# Mutating a nanobody against a Glomeraceae kinase-like domain-containing protein

Target sequence: MHRRLDFCSRIIRILGISFDEITKEYLFIMQYADGGDLRNYLKHHFSELTWEDHKIQLAYQVTEGIKYLHGENILHRDLHSKNVVIHKGEAKIIDLGIAKSTETETNLHSSVLGMIPYIDPKLLENCFYKYDKRSDIYSLGVLMWELSSGVPPFNNNDVKLLAIHLINGQREVPIPNTPEEYLKLYQSCWNREPAVRPSIEKVFNKLEKMLNIPTNTNDDNNDDYDDDDDDDDDDAINESLSDEEADPTINDLVLS

Starting nanobody, numbered sequentially along the chain: EVQLVESGGGVVQPGGSLRLSCVASRIILRLRSIAWYRQTPGNQRDWLATIYRSGKTEYADSVKGRFTVSRDNAKNTVYLQMNSLRPEDTALYYCRDSVRGYWGQGTLVTVSS

Every structure and every effect on binding described here is a computational estimate, not a measurement.

## Step 1: tyrosine 52 to valine, arginine 96 to asparagine

The model predicts greatly impaired binding for this pair and finds no reliable pose. In the baseline, the best design so far, CDR2's Tyr52 rests on target Asp53, while CDR3's Arg96 forms a salt bridge with target Glu90 despite lying near the like-charged Arg10. Valine has less reach and asparagine has no charge, so either loss could matter.

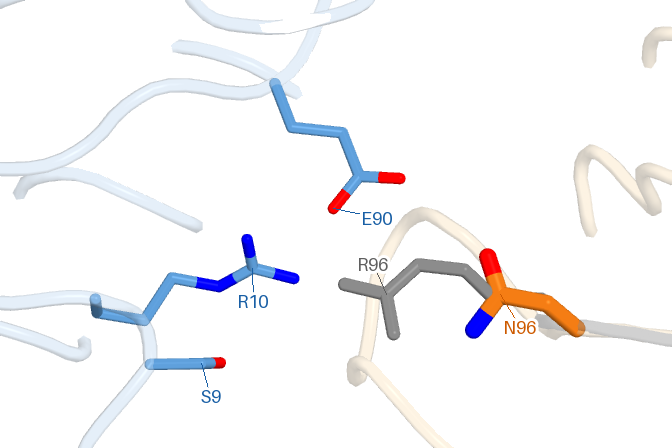
Arginine 96 to asparagine on the baseline pose near target Arg10 and Glu90, with the old side chain gray, the new one orange and target residues blue. In every panel, a dashed line is a polar contact in that particular model; only those that persist from model to model count as bonds in the text.

## Step 2: leucine 29 to alanine, serine 33 to proline, serine 98 to glutamate

This set is predicted to underperform the baseline badly, with no dependable pose. In CDR1, Leu29 has no steady contact and Ser33 only grazes the target, but CDR3's Ser98 hydrogen-bonds to target Glu90. Glutamate there would put two negative charges together, and proline may distort CDR1.

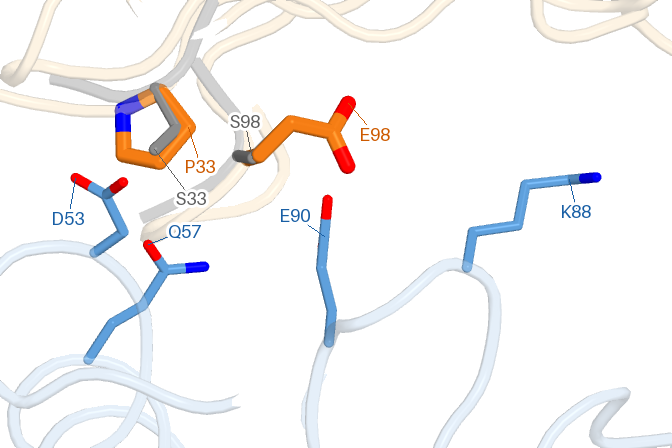
Serine 98 to glutamate and serine 33 to proline on the baseline pose, with target Asp53, Gln57, Lys88 and Glu90.

## Step 3: arginine 53 to phenylalanine, serine 98 to threonine

The variant is a much worse predicted binder than the baseline, and its placement is uncertain. CDR2's Arg53 lies against target Leu211 and hydrogen-bonds to its backbone, a bond phenylalanine's ring cannot make. Threonine keeps Ser98's hydroxyl and looks the milder mutation, though the pair cannot be separated here.

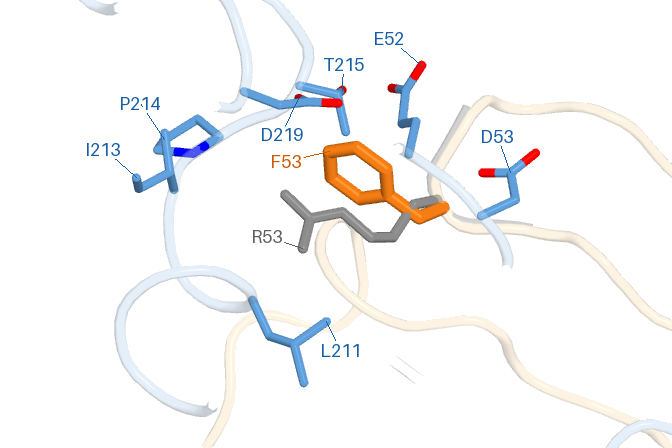
Arginine 53 to phenylalanine on the baseline pose, near target Glu52, Asp53 and Leu211.

## Step 4: tyrosine 52 to lysine, arginine 53 to glutamine

Predicted binding is sharply diminished, and no convincing pose emerges. Lysine might seem a good partner for target Asp53, but it gives up the ring that packs there. Glutamine may also be too short to reproduce arginine's bond to target Leu211.

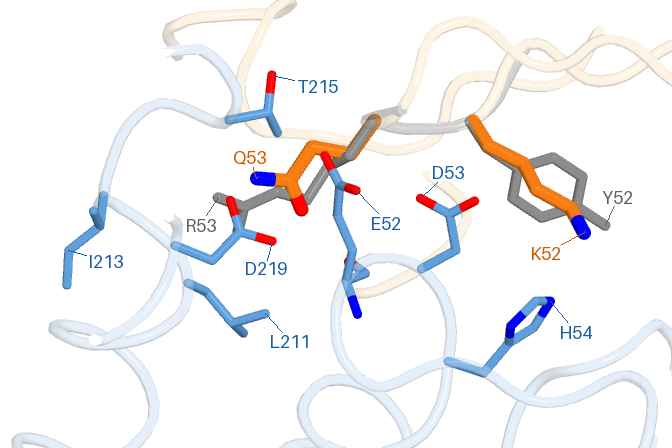
Arginine 53 to glutamine and tyrosine 52 to lysine on the baseline pose, near target Glu52, Asp53, His54 and Leu211.

## Step 5: serine 54 to tyrosine, arginine 100 to leucine

These mutations produce far looser predicted binding, without a trustworthy pose. CDR2's Ser54 hydrogen-bonds to target Asp53 through both backbone and side chain, a close fit that tyrosine probably crowds. In CDR3, leucine cannot replace Arg100's hydrogen bond to target Tyr60 or its salt bridge with Glu208.

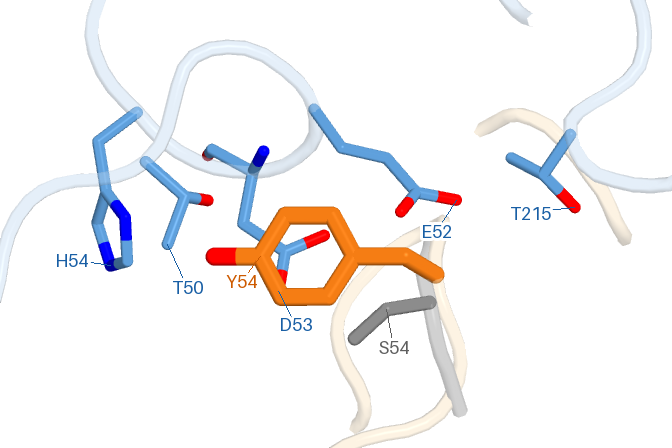
Serine 54 to tyrosine on the baseline pose, near target Glu52, Asp53 and His54.

## Step 6: leucine 31 to tryptophan, serine 98 to aspartate

Computed affinity turns out much lower, and the model cannot settle on a pose. CDR1's Leu31 sits against target Asn212 and Pro214, where tryptophan may be too bulky. Aspartate at 98, like glutamate earlier, would face the negative charge of target Glu90.

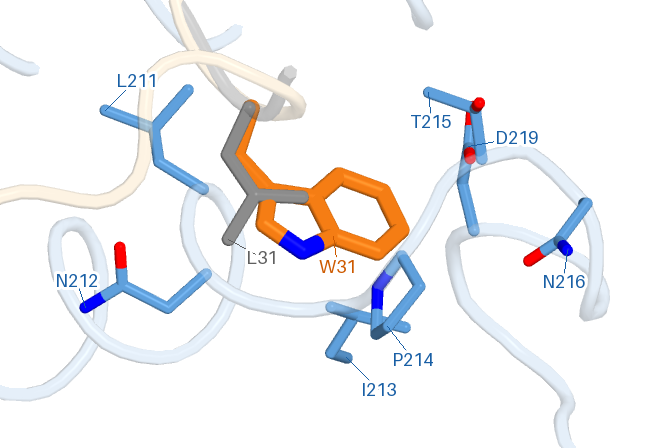
Leucine 31 to tryptophan on the baseline pose, near target Asn212 and Pro214.

## Step 7: tyrosine 52 to asparagine, valine 99 to asparagine

The model reports severely impaired binding and no credible pose. CDR3's Val99 packs against target Gln57 and Tyr60 while its backbone bonds to Arg10 and Gln61. Asparagine could keep the backbone bonds, but it puts a polar group into that packing site. The ring at binder position 52 is lost too.

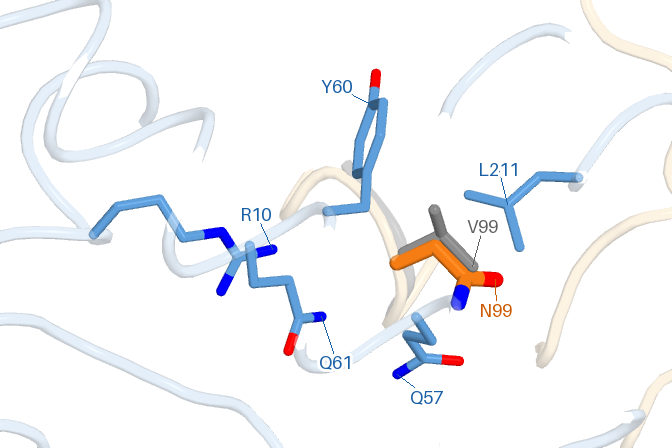
Valine 99 to asparagine on the baseline pose, among target Arg10, Gln57, Tyr60 and Gln61.

## Step 8: arginine 53 to tryptophan, serine 98 to glycine

This pair falls far short of the baseline in the prediction, leaving the pose unresolved. Tryptophan swaps the flexible side chain that reaches target Leu211 for a large, rigid one. Glycine removes the hydroxyl that bonds to target Glu90 and may loosen CDR3.

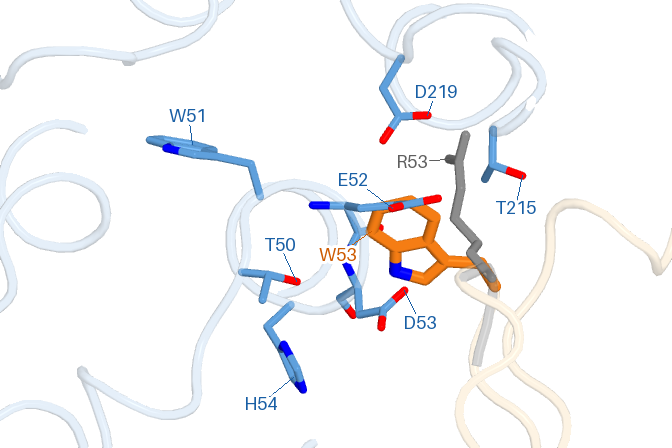
Arginine 53 to tryptophan on the baseline pose, near target Trp51, Glu52 and Asp53.

## Step 9: leucine 31 to isoleucine, serine 98 to threonine

The variant is a better predicted binder and becomes the baseline. The pose shifts: Ile31 keeps target Asn212 but loses Pro214, and Thr98 keeps the backbone bond to target Gln61 and the packing on Glu90, but not the hydrogen bond to Glu90. Binder Arg53 gains packing against target Glu52.

With more contacts lost than gained, they do not readily explain the improvement. Threonine is evidently tolerated here, which points suspicion in step 3 toward the phenylalanine.

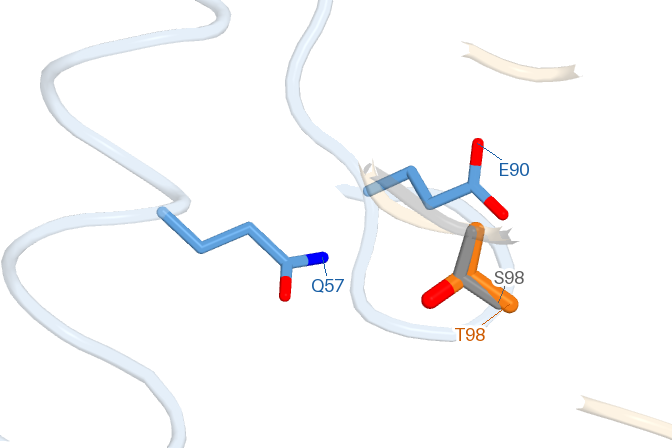
Serine 98 to threonine near target Gln57 and Glu90, with the old binder laid onto the new pose.

## Step 10: leucine 29 to alanine, serine 33 to methionine, threonine 98 to serine

Predicted binding is enhanced, so all three mutations carry forward. Ser98 restores the hydrogen bond to target Glu90. Where Ser33 only brushed target Asp53 and Gln57, the longer Met33 packs against Gly89, whose lack of a side chain may leave room for it. Position 29 still has no steady contact.

The pose moves again, and Ile31 loses target Asn212. CDR1's Arg32 now bonds to the backbones of target Glu52 and Leu211 and packs against Leu211. This new anchor may contribute, but no single mutation can take the credit.

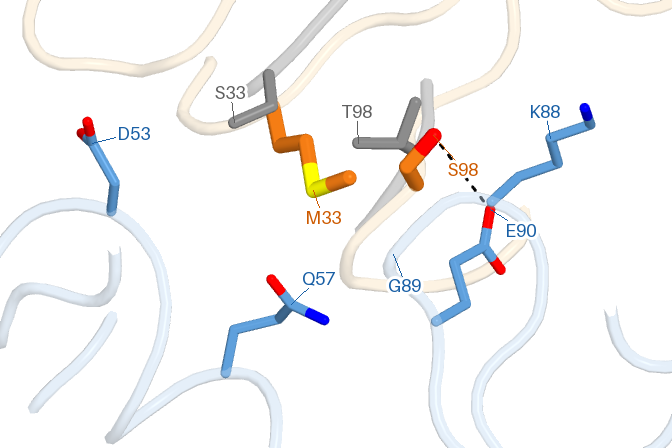
Threonine 98 to serine and serine 33 to methionine, with target Gln57, Lys88, Gly89 and Glu90.

## Step 11: arginine 32 to phenylalanine, lysine 56 to arginine

Compared with the baseline, this pair gives looser predicted binding. Phe32 rests on target Asn212 but cannot make either of arginine's hydrogen bonds. In the shifted pose, binder Arg53 gains packing on target Leu211, while Met33 loses target Gly89 and framework Trp47 loses target Lys88. CDR2 position 56 is marginal with either residue, so position 32 is the likelier cause.

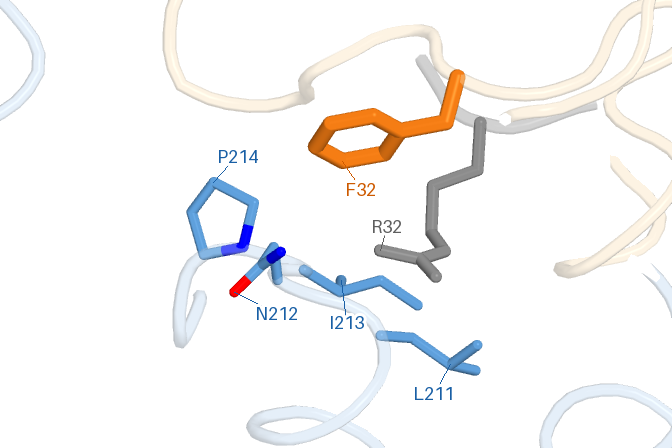
Arginine 32 to phenylalanine near target Leu211 and Asn212, with the old binder laid onto the new pose.

## Step 12: arginine 32 to leucine, serine 54 to lysine, lysine 56 to asparagine

Modelled affinity comes out far lower. Leu32 still packs against target Leu211 but loses both hydrogen bonds. Lys54 trades serine's bonds to target Asp53 for a salt bridge with Glu52, and Asn56 makes no steady contact. The pose shifts, bringing binder Arg30 against target Pro214. The new contacts apparently cannot make up for the lost hydrogen bonds.

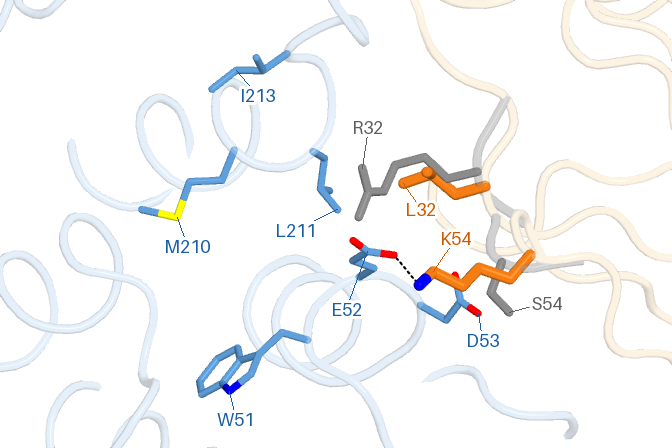
Arginine 32 to leucine and serine 54 to lysine, near target Glu52, Asp53 and Leu211.

## Step 13: arginine 32 to tyrosine, serine 98 to leucine, glycine 101 to leucine

The model predicts heavily impaired binding and offers no reliable pose. Tyrosine is unlikely to bridge two target backbone sites as Arg32 does, and Leu98 cannot hydrogen-bond to target Glu90. CDR3's Gly101 only skims target Phe7 and Arg10, but leucine there could crowd them or restrict the loop.

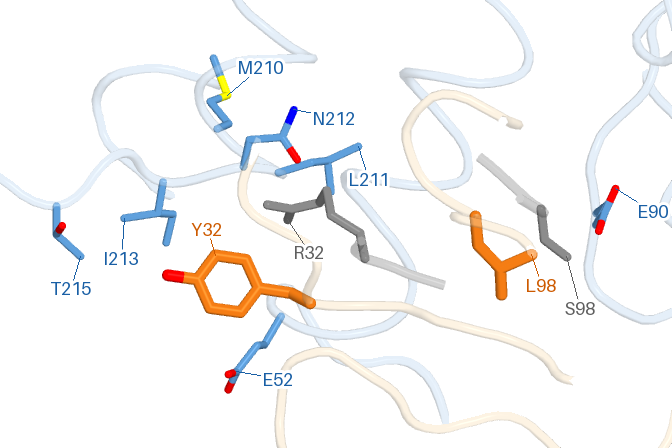
Arginine 32 to tyrosine and serine 98 to leucine, with target Glu52, Glu90 and Leu211.

## Step 14: serine 54 to glutamate, arginine 100 to tyrosine

This set is predicted to trail the baseline by a wide margin. Glu54 replaces hydrogen bonds to target Asp53 with a like-charge approach. Arg100, which by now packs on target Tyr60 and bonds to Asn212, gives way to a ring contacting Tyr60, Leu211 and Ile213.

As the pose shifts, binder Arg30 forms a salt bridge with target Glu52, and Arg53 with both Glu52 and Asp53. However, Tyr52 loses target Asp53 and Val99 loses target Tyr60. Repulsion at position 54 plausibly helps displace that packing.

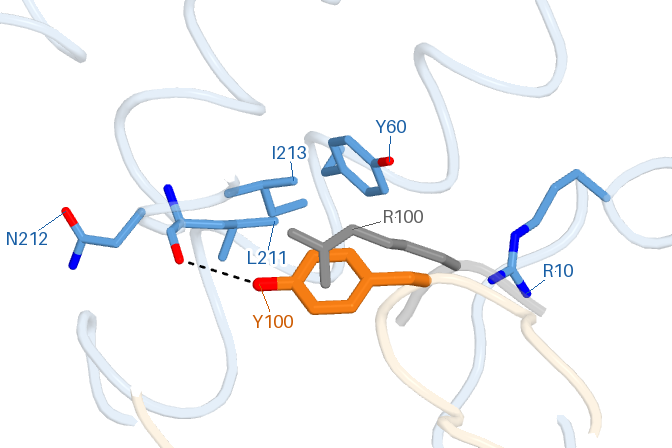
Arginine 100 to tyrosine, near target Tyr60, Leu211, Asn212 and Ile213.

## Step 15: isoleucine 28 to asparagine, arginine 53 to leucine

The variant is predicted to bind better than the baseline, and both mutations are kept. Leu53 retains the packing on target Glu52 and the backbone bond to Asp53, while giving up arginine's contact with Thr215 and bond to the Ile213 backbone. CDR1 position 28 has no steady contact before or after.

The contacts do not explain the gain. They do suggest that arginine is dispensable at 53 in this design, perhaps because binder Arg32 now holds target Leu211.

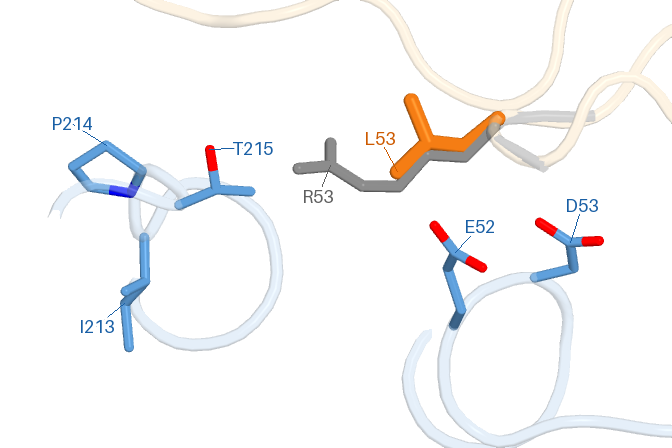
Arginine 53 to leucine, near target Glu52, Asp53, Ile213 and Thr215.

## The resulting design

The step 15 variant is the best overall, with a confidently modelled interface and far better predicted binding than the start. It carries Asn28, Ala29, Ile31, Met33 and Leu53, with position 98 back to serine.

Final sequence: EVQLVESGGGVVQPGGSLRLSCVASRINARIRMIAWYRQTPGNQRDWLATIYLSGKTEYADSVKGRFTVSRDNAKNTVYLQMNSLRPEDTALYYCRDSVRGYWGQGTLVTVSS

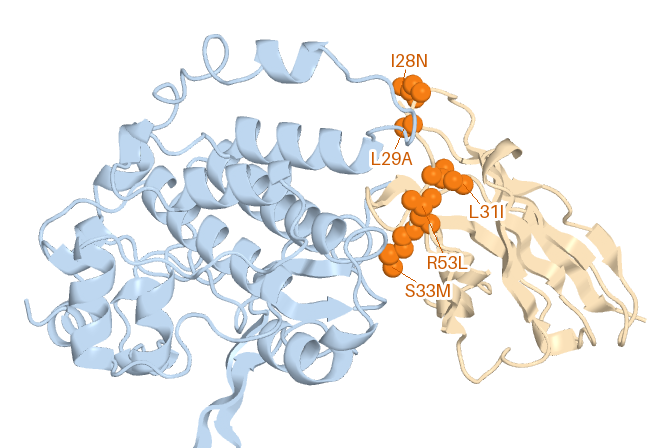
The final complex, with the target pale blue, the binder pale orange and side chains that differ from the start as orange spheres.

## What this target wants

The predictions favor arginine at binder position 32, donating hydrogen bonds to the backbones of target Glu52 and Leu211, and methionine at 33 against target Gly89. In CDR2 they favor tyrosine at 52 against target Asp53 and His54, leucine at 53 against Glu52, and a small hydroxyl at 54 for Asp53. Framework Trp47 adds packing on target Lys88.

In CDR3 they favor Arg96 and Ser98 engaging target Glu90, with threonine tolerated at 98. Val99 supplies compact packing on target Gln57 and Tyr60, the backbones of 98 and 99 bond to target Gln61, and Arg100 bonds to target Asn212.

The models disfavor acidic residues at binder positions 54 and 98, long or bulky ones at 54, aromatics at 32 and 53, and losing the ring at 52. Extra salt bridges do not rescue variants that give up the close hydrogen bonds to target Asp53. Every mutation comes paired with others, so these single-position preferences remain inferences.